Biochemist: The target is a maleylpyruvate isomerase N-terminal domain-containing protein from a Chloroflexota bacterium: MAEPDPHVQELLDDLATARDEFLAAVADIDPTLRTTPGLVGDWSARDLLAHVGYWAGHAAESLHRAEQGELSEFGRDDISVDERNEVVARVARDTAYATVSSREQAAYEAFVARLSAVDPELLPDRDADGDSLEEIVGFDGAGHYREHTLDVRAWFDDKEAPDEADAEDAAPDEADAD

The starting binder is a 70-residue miniprotein: RRRRYPPKKIRKITDEAWKIIRLLMKIIDIIDENDGSGDEETFELIKLLEELAIKLVKILVRLEEKEKKK

Folding the sequences together gives this model.
Amino acid sequence: MAEPDPHVQELLDDLATARDEFLAAVADIDPTLRTTPGLVGDWSARDLLAHVGYWAGHAAESLHRAEQGELSEFGRDDISVDERNEVVARVARDTAYATVSSREQAAYEAFVARLSAVDPELLPDRDADGDSLEEIVGFDGAGHYREHTLDVRAWFDDKEAPDEADAEDAAPDEADAD
Amino acid sequence: RRRRYPPKKIRKITDEAWKIIRLLMKIIDIIDENDGSGDEETFELIKLLEELAIKLVKILVRLEEKEKKK
């Protein structure tokens, strides 16, 4: 086995750890709620998974472009991040959860394979927006998975807080009613 | 540089445009059911179709803006 650059290995380990934590958080969601809006803003778990998968795919594409010597032109167009996110979420709403999950997995696998093979001298190279390849790997990878892990955990915390207005005549037999 | 999670603006795209986009995405569904997940060829197809959907929506929004300005 060739010895990977130690810094690339750190990026790979960080990415794998962040994704595992994200998937674990999502796996705790009741399967009947996977397509219910409201997990993050108007998004369901399915929509969120499509969103993180899309940007993992963007990181994989950035790595490919860097290997081809084409990163400096990548990212320049007149389609905003908001416009991309809107289309991705809207497509996800017509897509089965299992299919969205498979798409995220495929994007993640491409990301890992390409990051594993990256020439470390390419990591400082910048895309059309001035972001380095290393920053893109972090933004779209481990950082993005962790950001949305926090959103899922916040949703669980909010879901567990009883709504006092809705519990007017419900029996007050909760163990933590103080 | 953040990847924003909720979209702020609702677009108006004809039902026919969304039917075309849905048909393209169904091709991926069929491939995923028959090939399994996670391979490079599947990723390339998914990425191509995602970018196509994004570009089509952008074009259709611009065409609708032109029709309203006539």
């Amino acid at each position: 086995m060739a010895e990977p650059d130690p810094h690339v290995q750190e990026l790979l380990d960080d990415l794998a750890t962040a994704r595992d934590e994200f998937l674990a958080a999502v796996a705790d969601i009741d399967p009947t709620l996977r397509t219910t809006p409201g997990l993050v803003g108007d998004w369901s778990a399915r929509d969120l998974l499509a969103h993180v998968g899309y940007w993992a795919g963007h990181a994989a594409e950035s790595l490919h472009r860097a290997e081809q010597g084409e990163l400096s032109e990548f990212g320049r167009d007149d389609i905003s991040v908001d416009e991309r996110n809107e289309v991705v979420a809207r497509v996800a709403r017509d897509t089965a959860y299992a299919t969205v999950s498979s798409r995220e997995q495929a994007a993640y696998e491409a990301f890992v394979a390409r990051l594993s093979a990256v020439d470390p001298e390419l990591l400082p190279d910048r895309d059309a927006d001035g972001d380095s390849l290393e920053e893109i790997v972090g933004f779209d990878g481990a950082g993005h998975y962790r950001e949305h892990t926090l959103d899922v955990r916040a949703w669980f915390d909010d879901k567990e807080a009883p709504d006092e207005a809705d519990a007017e005549d419900a029996a007050p037999d909760e163990a933590d009613a103080d | 540089r953040r990847r924003r999670y909720p979209p702020k603006k609702i677009r108006k795209i004809t039902d026919e445009a969304w039917k075309i986009i849905r048909l393209l995405m169904k091709i991926i569904d069929i491939i995923d059911e028959n090939d399994g997940s996670g391979d490079e060829e599947t990723f390339e197809l998914i990425k191509l179709l995602e970018e196509l959907a994004i570009k089509l929506v952008k074009i259709l929004v611009r065409l609708e803006e032109k029709e309203k300005k006539k």

What is the site like?

Structural biologist: It is mostly helical, with acidic and basic side chains around nonpolar patches. The binder meets it with an N-terminal loop and two helices. All structures and binding effects here are computed and await experimental confirmation.

Biochemist: Tell me whether the Y5→K/D32→E design gains or loses affinity.

Structural biologist: Neither; predicted affinity is about the same, so the baseline stays. Loop position 5 only grazes the target with either residue. On helix 1, the longer E32 reaches a salt bridge with target R103, but the pair brings no net benefit.

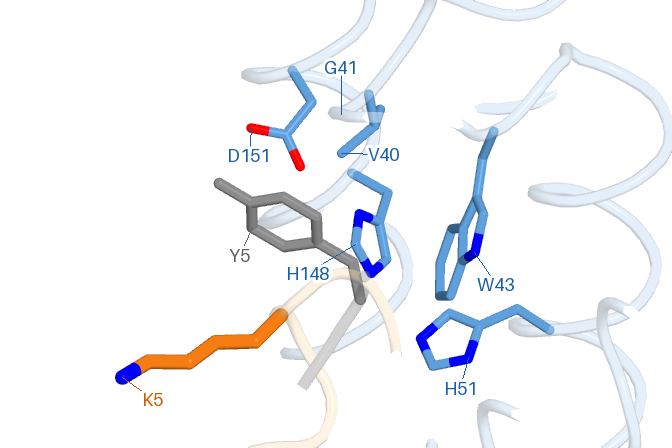
Y5→K near target W43 and H51, with the old side chain gray, the new one orange and target residues blue. In every panel, a dashed line is a polar contact in that particular model; the discussion ignores those that don't recur across predictions.

Biochemist: Does R1→G/I28→M leave affinity intact?

Structural biologist: Predicted affinity actually increases, making this the baseline. Position 1 has no stable contact either way, and M28 on helix 1 rests against target R103 as isoleucine did. These contacts don't explain the gain.

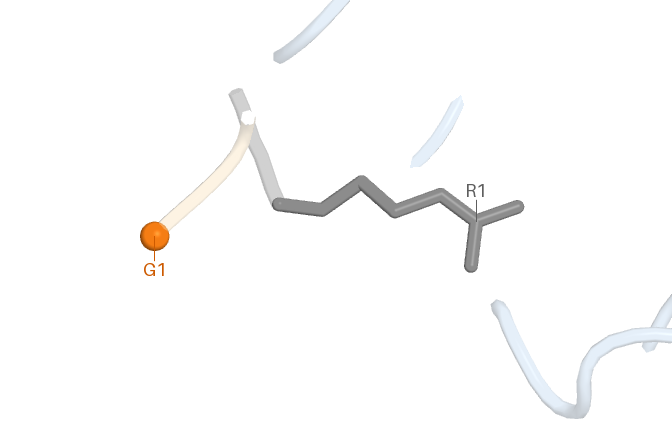
R1→G, with the old binder overlaid on the new pose and no target residue close enough to draw.

Biochemist: After E50→R/R62→F, both on helix 2, does the binder hold more or less avidly?

Structural biologist: Far less avidly, the prediction says, with no reliable binding mode. E50 only brushes target Y54, but R62 forms a salt bridge with target D78 that phenylalanine cannot make. That loss may contribute, as may the charge reversal at 50.

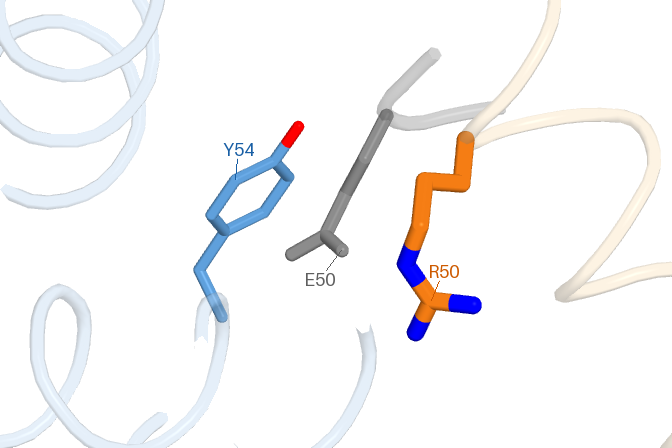
E50→R beside target Y54, with the variant overlaid on the earlier pose.

Biochemist: Any binding penalty from R11→H/E44→K/E51→K?

Structural biologist: Yes, a large predicted penalty, and the placement is uncertain. In the baseline, loop residue R11 pairs with target E83, while E44 and E51 on helix 2 pair with target R114 and R84. Lysines would face those arginines with like charge, a plausible cause.

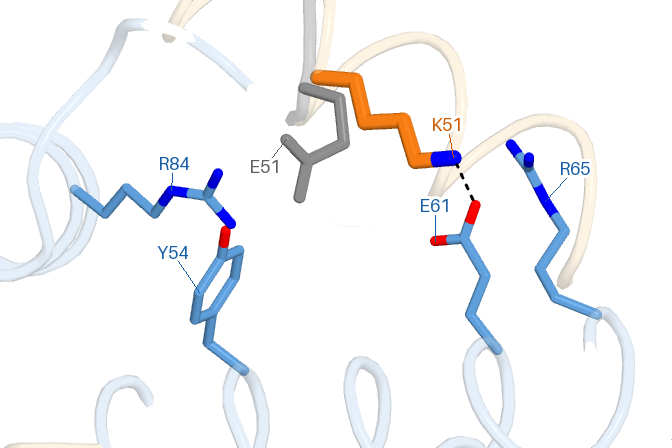
E51→K near target Y54, E61 and R84.

Biochemist: Tell me whether D32→E/K47→F gains or loses affinity.

Structural biologist: It gains predicted affinity and becomes the baseline. Position 32 bridges to target R103 with either acid. On helix 2, lysine 47 makes little contact, whereas phenylalanine lies against target Y54, G57, H58 and E61. Covering that patch with a ring probably helps, though the changes come together.

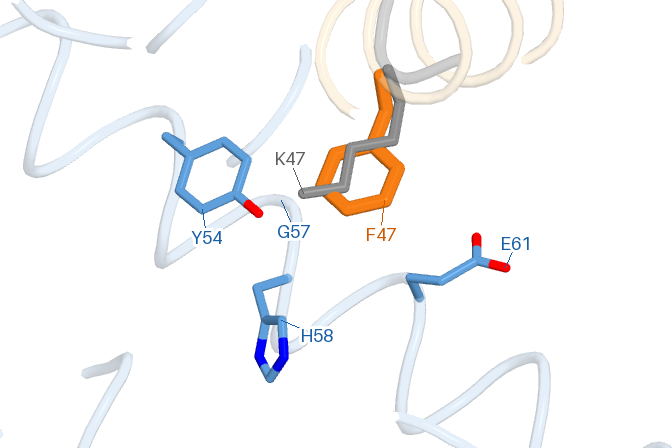
K47→F beside target Y54, G57, H58 and E61.

Biochemist: Does R2→S/I10→V/E40→L leave affinity intact?

Structural biologist: Modelled affinity rises, so all three join the baseline. In the loop, S2 gives up a salt bridge with target D131, while V10 settles against target D82, E83 and E86, where isoleucine made little contact. On helix 2, L40 trades a salt bridge with target R114 for nonpolar contact with A110. The added packing may outweigh the lost charge pairs.

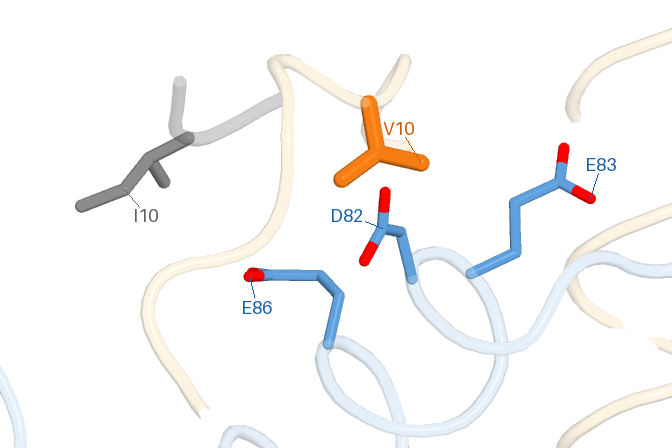
I10→V near target D82, E83 and E86, with the old binder overlaid on the new pose.

Biochemist: After I13→V/A53→I, does it bind more or less avidly?

Structural biologist: Apparently neither; predicted binding is about level, and the baseline stands. Loop position 13 makes no lasting contact with either residue. On helix 2, alanine 53 skims target V87, and the larger isoleucine merely skims V91 as well.

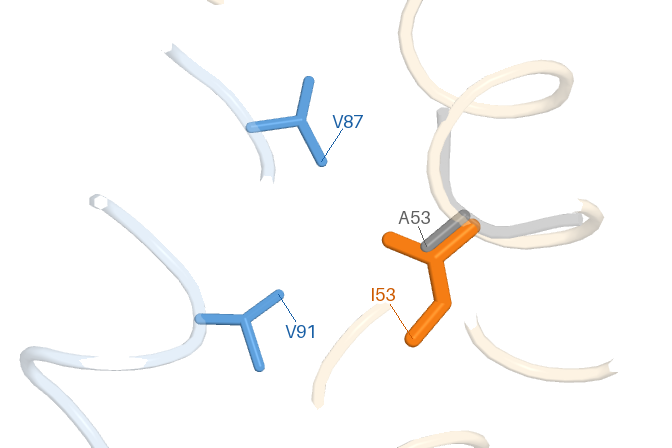
A53→I near target V87 and V91.

Biochemist: Any penalty from E32→N/I54→T?

Structural biologist: Yes, a predicted penalty. Neutral N32 swaps the salt bridge to target R103 for a hydrogen bond. On helix 2, the binder's I54 nestles among target Y54, I79, R84 and V87; smaller, polar threonine keeps only I79 and R84. Either loss could matter.

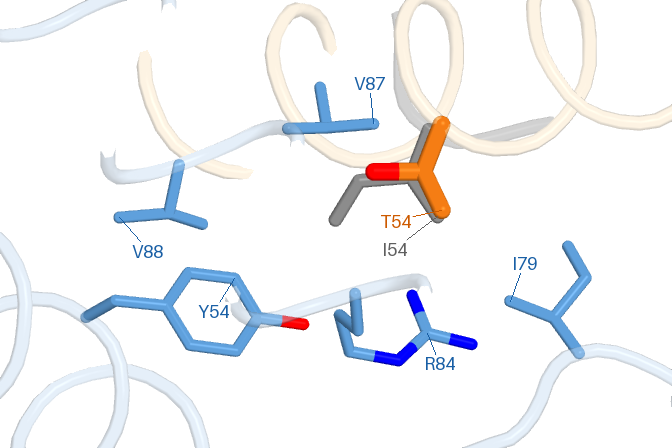
I54→T among target Y54, I79, R84 and V87.

Biochemist: Tell me whether F43→W/E51→R/I54→M, all on helix 2, gains or loses affinity.

Structural biologist: It loses a great deal of predicted affinity. The binder's W43 still covers the small target residues G57, A60, A107 and A110, and M54 keeps isoleucine's partners. R51 finds target D77, but loses the hydrogen bond to target Y54 and faces R84 with like charge. I suspect that reversal, without excluding a poorer fit of the other two.

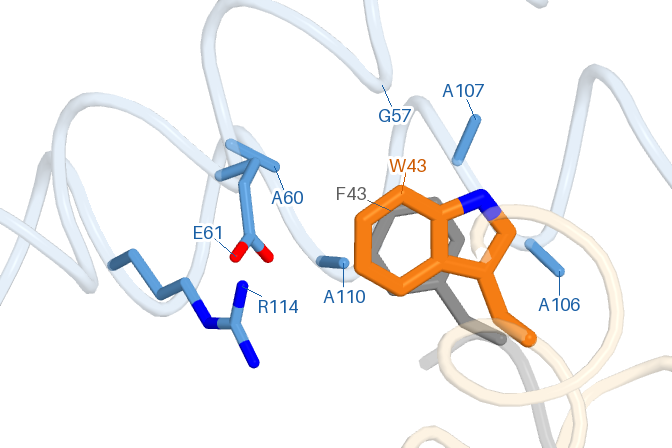
F43→W near target G57, A60, A107 and A110.

Biochemist: Does E32→Y/A53→F leave affinity intact?

Structural biologist: No, computed affinity drops sharply. Y32 leaves target R103 for S102, forfeiting the salt bridge. F53 only grazes target V87 and V91, so its bulk seems to offer little compensation.

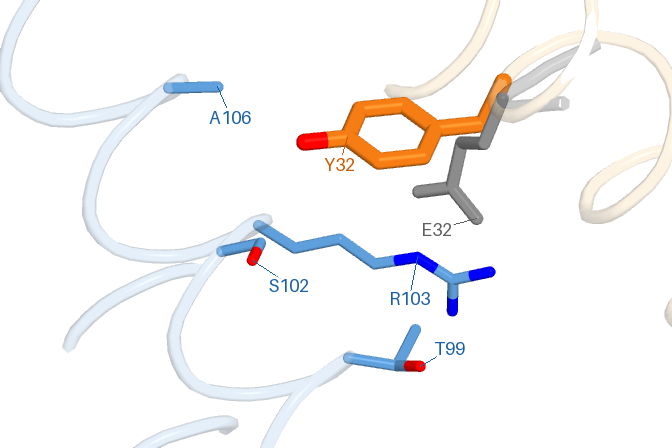
E32→Y near target S102 and R103.

Biochemist: After R3→S/K8→G/I46→L, does it bind more or less avidly?

Structural biologist: Less avidly, the model suggests. In the loop, R3 lies against target W55 and H144, pairs with D140 and makes backbone hydrogen bonds to H51 and N85. Serine keeps none of this, perhaps the main cost. However, G8 also loses target D82, and L46 on helix 2 loses target R103.

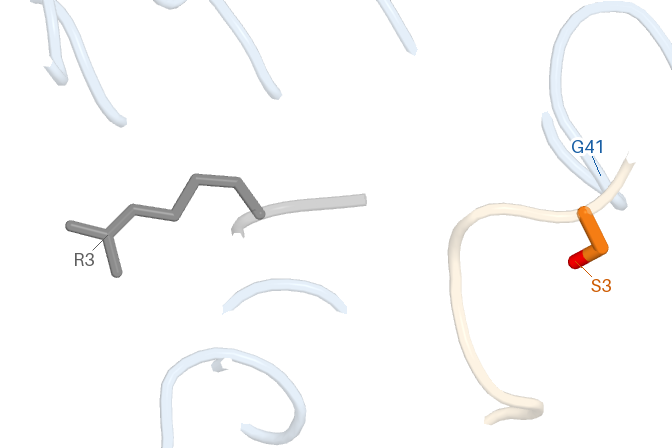
R3→S near target G41, with the old binder overlaid on the new pose.

Biochemist: Any penalty from F47→L/R62→L?

Structural biologist: Yes, predicted binding weakens. Of the ring's four target partners, L47 retains only E61, and L62 cannot bridge to target D78. Both losses may contribute.

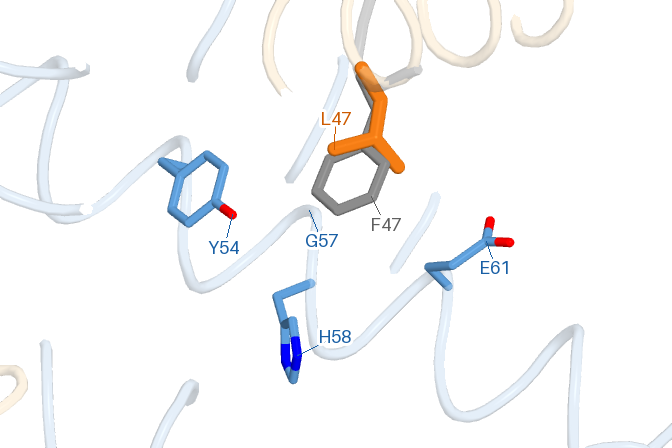
F47→L beside target Y54, G57, H58 and E61.

Biochemist: Tell me whether F47→V/K55→F gains or loses affinity.

Structural biologist: It loses predicted affinity. Valine, like leucine, reaches only target E61, again suggesting that this patch suits a broad ring. On helix 2, F55 keeps lysine's contact with target I79 but gives up its salt bridge to D77.

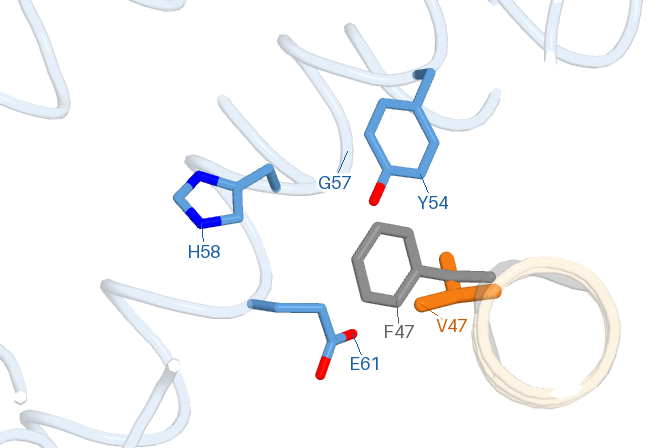
F47→V beside target Y54, G57, H58 and E61.

Biochemist: Does S2→G/L40→Y/F47→Y leave affinity intact?

Structural biologist: No, predicted affinity drops. Position 2 has little contact to lose, Y40 still meets target A110, and Y47 keeps all four partners. The loop rearranges, with binder R3 losing target H51 and W55 while R4 picks up H51 and D140. The contacts reveal no clear cause.

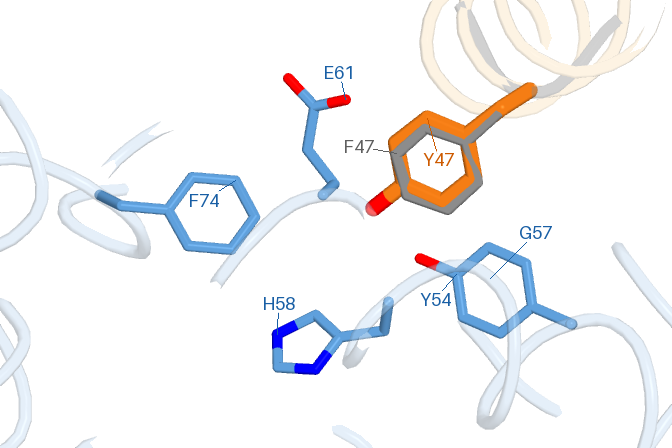
F47→Y beside target Y54, G57, H58 and E61.

Biochemist: After K12→N/E44→L, does it bind more or less avidly?

Structural biologist: Less avidly, by prediction. Loop residue K12 pairs with target E86, and E44 with target R114; the neutral replacements make neither bridge. Removing E44's like charge beside target E61 apparently doesn't compensate.

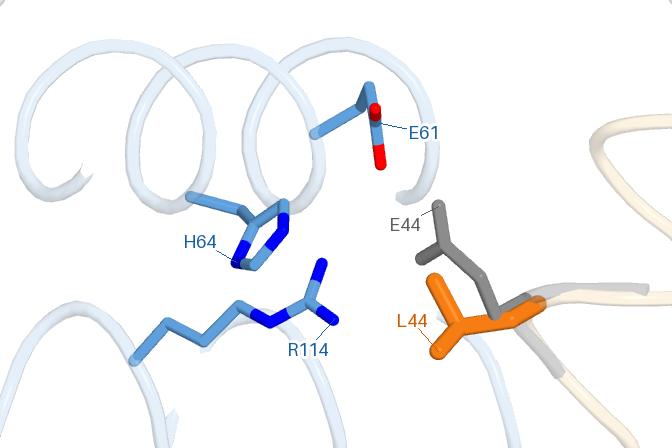
E44→L near target E61, H64 and R114.

Biochemist: Any penalty from F43→V/I54→Y?

Structural biologist: Yes, a large predicted one. V43 no longer reaches target G57 and A60. The binder's new tyrosine keeps isoleucine's partners and adds hydrogen bonds to target Y54, D77 and R84, yet these don't rescue the design. Lost coverage at 43 or strain at 54 could be responsible.

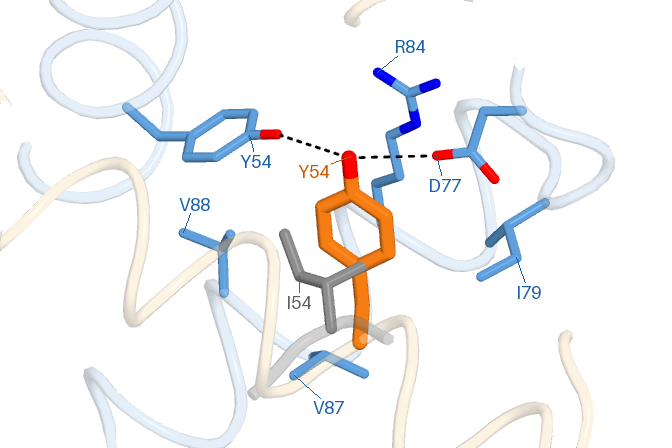
I54→Y among target Y54, D77, I79, R84 and V87.

Biochemist: Which design comes out best?

Structural biologist: The one carrying R1→G/R2→S/I10→V/I28→M/D32→E/E40→L/K47→F, predicted to bind far better than the start, with a confidently modelled interface: GSRRYPPKKVRKITDEAWKIIRLLMKIMDIIEENDGSGDLETFELIFLLEELAIKLVKILVRLEEKEKKK

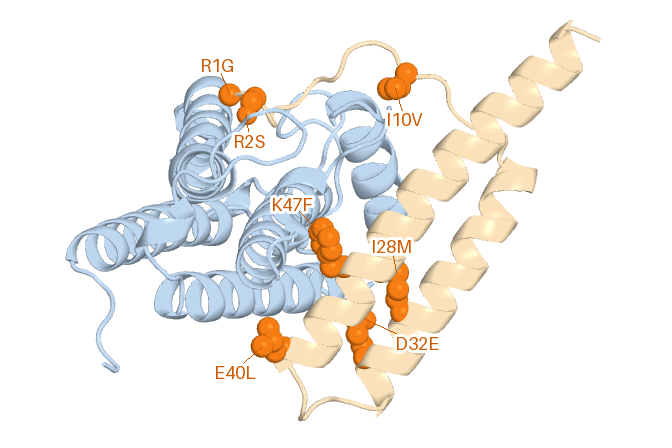
The final complex, with the target pale blue, the binder pale orange and side chains that differ from the start as orange spheres.

Biochemist: What does this target want from a binder?

Structural biologist: The predictions favor a nonpolar face on helix 2: phenylalanine at 43 over the target's glycine and alanines, phenylalanine at 47 against target Y54 and H58, and isoleucine at 54 beside target I79 and V87. L40 and the loop's V10 add packing.

Around that face, they favor matched charges: acids at binder positions 32, 44 and 51 for target R103, R114 and R84, and basic residues at 3, 12, 55 and 62 for target D140, E86, D77 and D78.

They disfavor reversing or removing those charges, shrinking 43, 47 or 54, and adding bulk at 43 or 54. Since the changes come in groups, each single-position preference remains an inference.